# Mutating a nanobody against a Kitasatospora NUDIX domain-containing protein

Target, a NUDIX domain-containing protein from Kitasatospora: MRAPARRSPGPSHDTGPGLHLSTPGGARASPGTKTPPGPTCPEQAPRTDPAEEPWAPHPATSYVLCTDPGDRLLIVQAAGIGTWHLPGGVVEAGESPLDAVRREAREELGLVLDLVPDDLLGTEWAQARREGARDRIVFLWAGPMLSAADTDRIALQERELSAWRWADTGEAQRLLHPAVAARIRTPLQWPGRVTYQETRNGRTDPP

Starting nanobody, numbered sequentially along its chain: QVQLQESGGGLVQAGGSLRLSCAASGNLDDILSLGWYRQAPGKEREFVAAINILGRTAYADSVKGRFTISRDNAKNTVYLQMNSLKPEDTAVYYCASGNLEYWGQGTQVTVSS

Backbone model:
Amino acid sequence: MRAPARRSPGPSHDTGPGLHLSTPGGARASPGTKTPPGPTCPEQAPRTDPAEEPWAPHPATSYVLCTDPGDRLLIVQAAGIGTWHLPGGVVEAGESPLDAVRREAREELGLVLDLVPDDLLGTEWAQARREGARDRIVFLWAGPMLSAADTDRIALQERELSAWRWADTGEAQRLLHPAVAARIRTPLQWPGRVTYQETRNGRTDPP
Amino acid sequence: QVQLQESGGGLVQAGGSLRLSCAASGNLDDILSLGWYRQAPGKEREFVAAINILGRTAYADSVKGRFTISRDNAKNTVYLQMNSLKPEDTAVYYCASGNLEYWGQGTQVTVSS
Repeated sequence: MRAPARRSPGPSHDTGPGLHLSTPGGARASPGTKTPPGPTCPEQAPRTDPAEEPWAPHPATSYVLCTDPGDRLLIVQAAGIGTWHLPGGVVEAGESPLDAVRREAREELGLVLDLVPDDLLGTEWAQARREGARDRIVFLWAGPMLSAADTDRIALQERELSAWRWADTGEAQRLLHPAVAARIRTPLQWPGRVTYQETRNGRTDPP
Repeated sequence: QVQLQESGGGLVQAGGSLRLSCAASGNLDDILSLGWYRQAPGKEREFVAAINILGRTAYADSVKGRFTISRDNAKNTVYLQMNSLKPEDTAVYYCASGNLEYWGQGTQVTVSS
């Protein structure tokens, strides 16, 4: 349940050792079958991964959990399909998950969130729910408690989102996809921890 | 089924300090934050400060820099440290859940000139 327009995979690009290839910078050096990555793969050479059979190129996604003083959660609605989710989206080429969630908050809502690494709430491996989709690594961040003034400054990105709202926990459980609702429940139950969890078949294992 | 119990109010001279406590008990499953509201005679109840279980805080502009809210998750207790008190801080202070469903009985804070 992510904003549809934000679903670009990371750079399709591999970092394949065989370089000679052309200043063509054209050759993509990334996607393909998986091979166990060598530790030196942070490489500068062919950055594409065309046939690395042994490793899975999981997309990363990054979301923020913002609250207000009224015990409500900030949720957004995808344009077109109308599903509700957290602000955030896919981590793009050249950025970290923290960079991505800051960018998404600005793009989707016009909010400048001064998030730092210590704001991480948890990570999750999420099994794909549809044929053809990829399993994902999810990063969830603690956003600020937003004031009424902050809320008044929200500028929704109408190209990708049709609405935003404050939702109390019961509303959020009804409006969000069950897997998303489960994702946010863990940090609320185990405050003060950075948690790891896995979701299979729509069910999230406790940390 | 939530109970909120305030303590720590009293009389203090201007420039002084007080620390309020709010202990929460009962079924807290749907309570994300606790906060303080205050009401002076003849005025509307106003927000003072709140803190949630993620440690995020919010303050009314009139108290920023003077009041600090904190939370002890193990004790389910929220504290309001009030420094540099002014006569206009005189009010009954209420602890409340963020959704405003649960309230304490209130504790009087009086700041004399």

All structures and changes in binding described here were predicted by computation, not measured.

Round 1. The mutation S33R, in CDR1, sharply decreased predicted affinity. The binder's Ser33 had hydrogen-bonded to target Asp71 through both backbone and side chain. With arginine, the complex could not be modelled reliably, so no new contacts could be assigned. The long side chain may not have fitted, despite a charge complementary to aspartate.

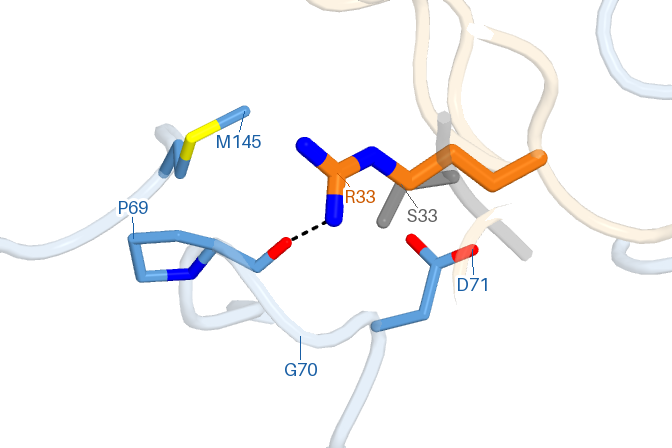
S33R near target Pro69, Gly70, Asp71 and Met145, with the old side chain gray, the new one orange and target residues blue. Each close-up shows one of several predicted models, with close polar atoms joined by dashes; some don't hold up in repeat predictions, and the text doesn't count them.

Round 2. With R56K, in CDR2, predicted affinity increased, and this variant became the parent sequence. Lysine kept arginine's salt bridge to target Asp119 and its packing against Ala142, Gly143 and Pro144, but gave up the Met145 contact and hydrogen bonds to the target backbone. Binder Leu54 newly reached target Ala142. These contacts do not clearly explain the gain.

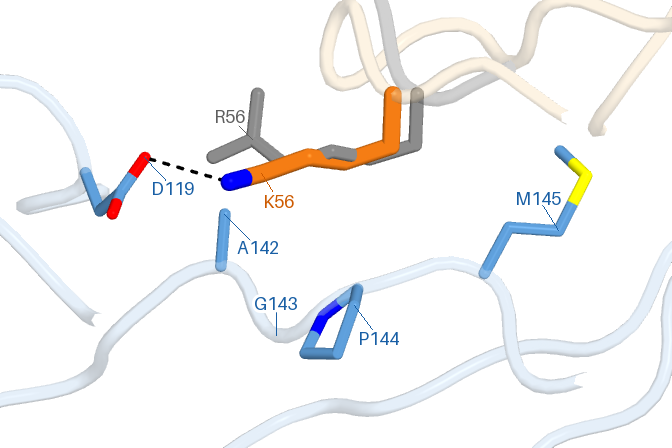
R56K beside target Asp119 and the stretch from Ala142 to Met145.

Round 3. G98Q, in CDR3, caused a large decrease in predicted affinity. Glycine had only grazed the target from Pro69 to Asp71. Glutamine settled against target Gly70, while binder Leu32 lost its backbone hydrogen bond to Asp71 and its contact with Thr169. Accommodating glutamine probably loosened CDR1.

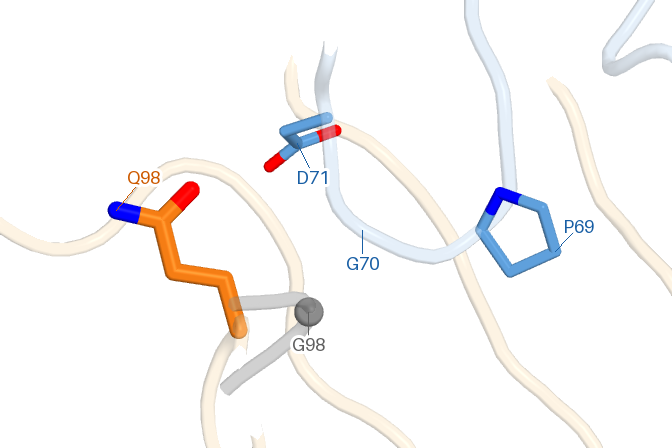
G98Q with target Pro69, Gly70 and Asp71.

Round 4. L54F, in CDR2, increased predicted affinity and joined R56K in the parent sequence. Leucine had touched target Leu121 and Ala142. Phenylalanine retained both and extended to Leu65, Pro187, Leu188 and Pro191. Its broad ring likely filled this hydrophobic patch more completely, shielding more nonpolar surface from water.

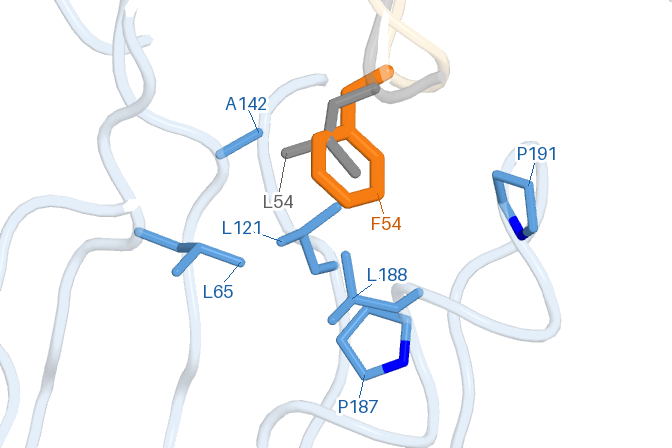
L54F among target Leu65, Leu121, Ala142, Pro187, Leu188 and Pro191.

Round 5. After S33H in CDR1, predicted affinity decreased steeply. Histidine preserved the hydrogen bonding to target Asp71 and added contacts with Pro69 and Met145, and its CDR1 neighbors also gained contacts. However, binder Phe47 came away from Pro69, and binder Ala58 from Met145. Together with S33R, this suggests that a bulky residue here disturbs the surrounding fit.

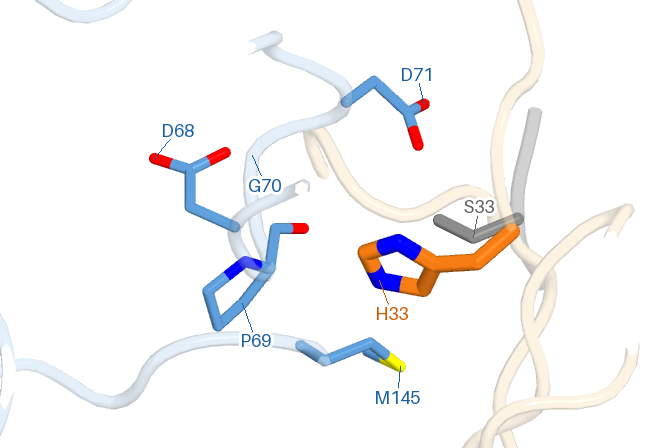
S33H beside target Asp68, Pro69, Gly70, Asp71 and Met145.

Round 6. The CDR2 mutation N52D greatly decreased predicted affinity. Like asparagine, aspartate hydrogen-bonded to target Thr67 and lay against Met145, so lost contacts were not the explanation. The two side chains have similar shapes, and the penalty may have come from partly burying a negative charge near an already acidic surface.

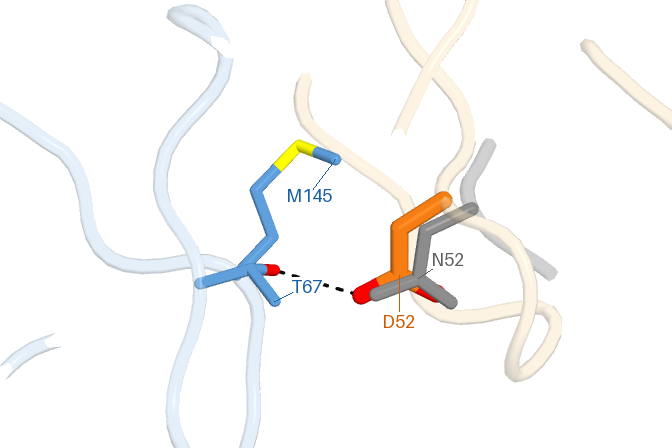
N52D with target Thr67 and Met145.

Round 7. A50V, in CDR2, left predicted affinity essentially unchanged and was not kept. Valine rested on target Met145 as alanine had, while framework residue Phe47 of the binder lost contact with target Pro69. The added methyl groups found no new partner.

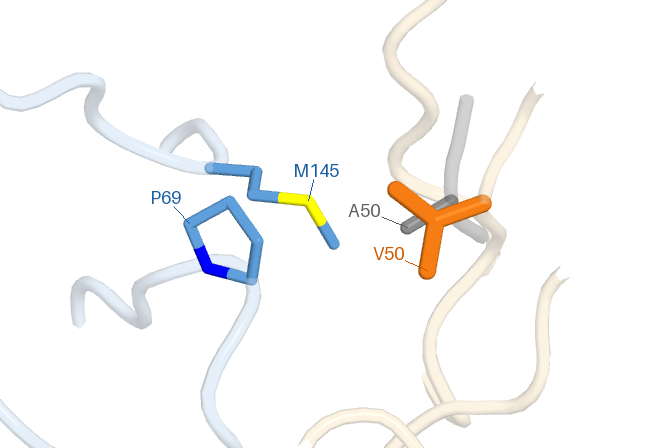
A50V near target Pro69 and Met145.

Round 8. With L32E, in CDR1, predicted affinity decreased sharply. Leucine had contacted target Asp71, Thr169 and Leu188, with its backbone hydrogen-bonded to Asp71. Glutamate stayed against Asp71 but lost the bond and the other contacts. Repulsion between neighboring carboxylates probably compounded the loss of nonpolar packing.

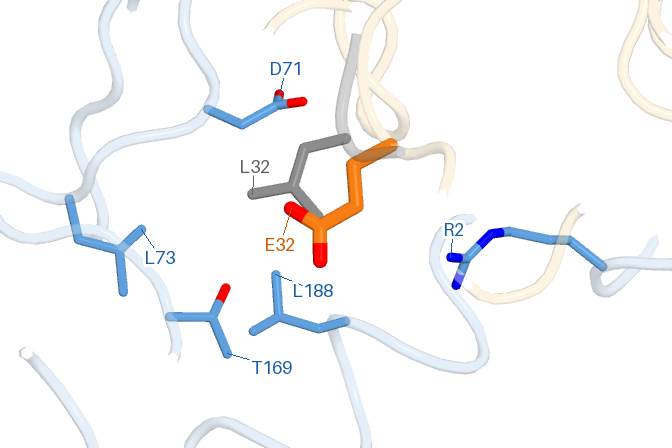
L32E with target Asp71, Leu73, Thr169 and Leu188.

Round 9. L32R/K56S/G98K altered every CDR and produced a large decrease in predicted affinity. Binder Arg32 hydrogen-bonded to target Thr169 but lacked the backbone bond to Asp71. Binder Ser56 bonded to the backbone of target Gly143 but could not replace the salt bridge to Asp119, and binder Lys98 scarcely reached the target. Either lost polar interaction could have mattered, but the mutations were not tested separately.

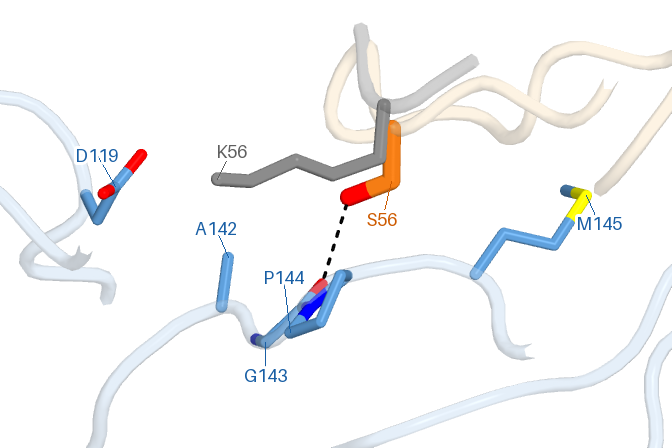
K56S beside target Asp119 and the stretch from Ala142 to Met145.

Round 10. D30G/L32I/A58L altered CDR1 and CDR2 and increased predicted affinity, so all three mutations entered the parent sequence. Binder Gly30, like the aspartate before it, only brushed target Asp71, and binder Ile32 reproduced leucine's contacts. Binder Leu58 kept alanine's contact with target Met145 and added Pro69 and Ser147. Wider packing and removal of a negative charge near Asp71 are both plausible contributors, although no single mutation can be credited.

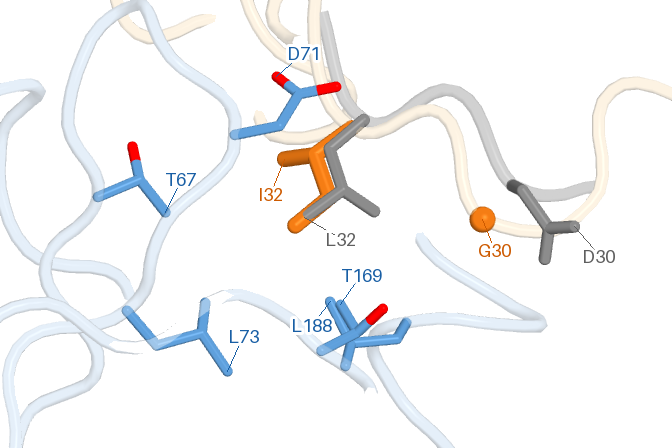
D30G/L32I with target Thr67, Asp71, Leu73, Thr169 and Leu188.

Round 11. Following T57L in CDR2, predicted affinity held steady, and the parent sequence was retained. Threonine and leucine each made only glancing contact with target Met145. Extra hydrophobic surface apparently offered little at a position so peripheral to the interface.

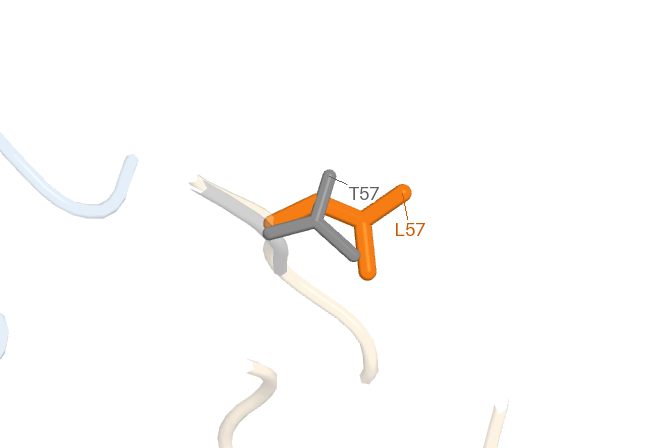
T57L, with no target residue close enough to be drawn.

Round 12. I51P, in CDR2, strongly decreased predicted affinity. Neither residue did more than skim target Met145, yet binder Ile32 lost its backbone hydrogen bond to target Asp71 and its packing against Asp71 and Thr169. New hydrogen bonds from binder Asn52 and Ile53 did not compensate. Proline restricts the backbone and lacks an amide hydrogen, so it may have distorted the support for the binding loops.

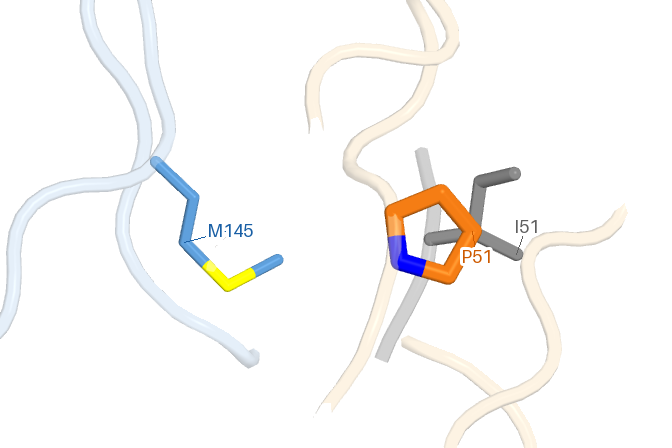
I51P near target Met145.

Round 13. The CDR3 mutation G98H decreased predicted affinity. Histidine, like glycine, hardly engaged the target, but contacts in CDR1 rearranged. Among these changes, binder Ser33 lost its side-chain hydrogen bond to target Asp71 and gained one to the backbone of Asp68. As with glutamine here, the cost may have come from a weakened hold on Asp71.

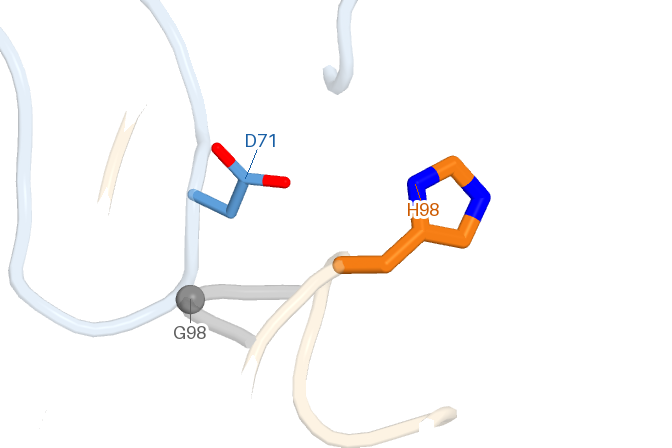
G98H near target Asp71, with the old binder laid onto the new pose.

Round 14. I32F, in CDR1, made no appreciable difference to predicted affinity and was not adopted. Phenylalanine preserved isoleucine's interactions, including the backbone bond to target Asp71, and also reached Thr67 and Leu73. Meanwhile, binder Phe54 lost contact with target Pro191. The site seemed to have room for a ring without rewarding it.

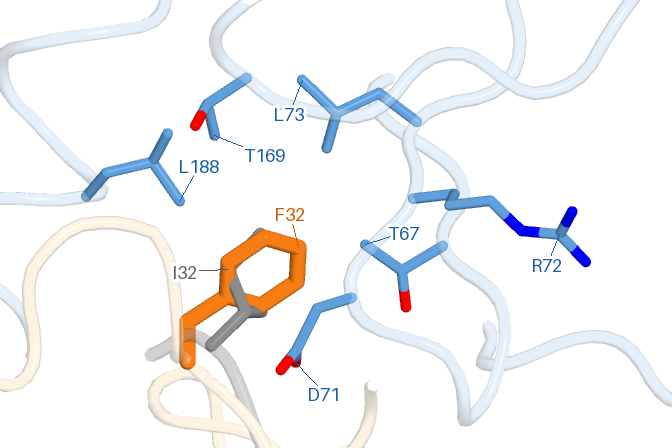
I32F among target Thr67, Asp71, Leu73, Thr169 and Leu188.

Round 15. With L58W, in CDR2, predicted affinity decreased. Tryptophan kept leucine's contacts with target Pro69 and Ser147 but not with Met145, which also parted from binder Ala50. The rigid indole was probably too large to allow close packing around the methionine.

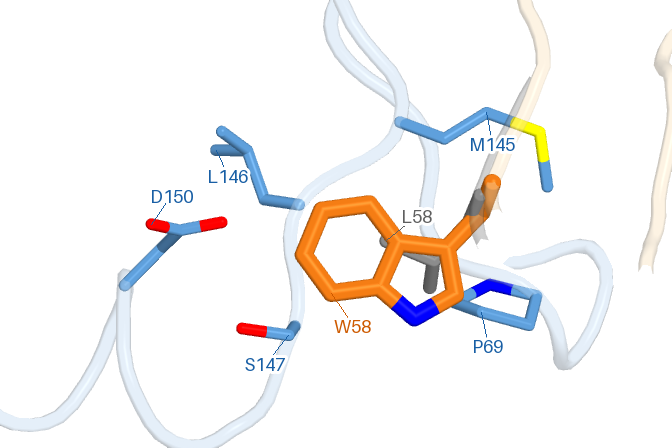
L58W beside target Pro69, Met145 and Ser147.

Round 16. I32P/L58I/G98H, spanning all three CDRs, greatly decreased predicted affinity. The binder shifted on the target. Its Pro32, having no amide hydrogen to donate, lost the backbone bond to target Asp71, along with nearly all its packing. Binder Ile58 retained target Met145 and Ser147 but lost Pro69, which binder His98 now touched. Proline is a plausible cause, but G98H had been unfavorable alone, and the contributions cannot be separated.

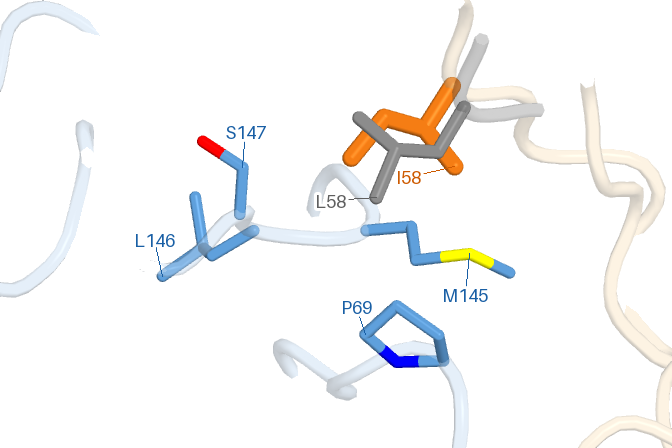
L58I with target Pro69, Met145, Leu146 and Ser147.

Round 17. G98L, in CDR3, left predicted affinity about level and was not carried forward. Leucine stayed at the fringe of the interface, near target Pro69 and Gly70. Binder Ile32 lost target Thr169, while binder Asn99 gained contact with Asp71. Unlike glutamine and histidine, leucine left the CDR1 hydrogen bonds to Asp71 intact, which may explain why its bulk was tolerated.

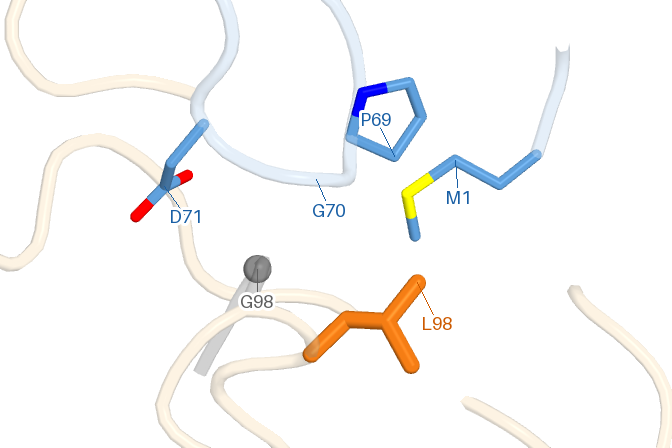
G98L near target Pro69, Gly70 and Asp71.

Round 18. I32L restored the original CDR1 residue, with little change in predicted affinity, and the parent sequence kept isoleucine. Leucine maintained the backbone bond to target Asp71 and the packing against Asp71 and Thr169, while exchanging Leu188 for Leu73. This near equivalence suggests that the gain in round 10 came mainly from D30G, A58L or both.

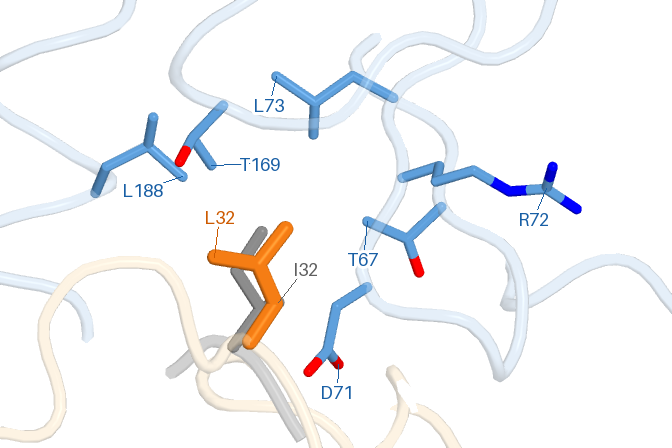
I32L among target Asp71, Leu73, Thr169 and Leu188.

The best design overall was the parent sequence established in round 10. It carried D30G/L32I/L54F/R56K/A58L, had a confidently modelled interface, and showed a large increase in predicted affinity over the starting nanobody.

Final sequence: QVQLQESGGGLVQAGGSLRLSCAASGNLDGIISLGWYRQAPGKEREFVAAINIFGKTLYADSVKGRFTISRDNAKNTVYLQMNSLKPEDTAVYYCASGNLEYWGQGTQVTVSS

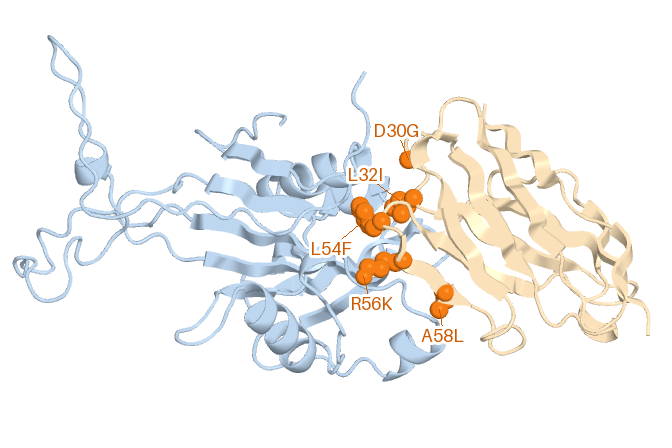
The whole final complex, with the target pale blue, the binder pale orange and side chains that differ from the start as orange spheres.

The predictions favored a binder that holds target Asp71 through CDR1. At binder position 32, this meant a hydrophobic residue able to make the backbone hydrogen bond, with leucine, isoleucine and phenylalanine performing similarly. At position 33, the small, hydrogen-bonding serine was strongly preferred to histidine or arginine.

In CDR2, the predictions favored an aromatic Phe54 for the hydrophobic patch around target Leu65, Leu121 and Leu188, a positive Lys56 opposite target Asp119, and a neutral Asn52 bonded to target Thr67. Target Met145 was well accommodated by alanine or valine at binder position 50 and by leucine at 58, although the benefit of Leu58 was never separated from that of Gly30.

Changes to avoid, by these predictions, were acidic residues at binder positions 32 and 52, bulk at 33, tryptophan at 58, and proline at 51 and probably at 32. Position 98 tolerated leucine in place of glycine, but not glutamine or histidine. Added contacts did not raise predicted affinity when they came at the expense of the CDR1 hydrogen bonds to target Asp71.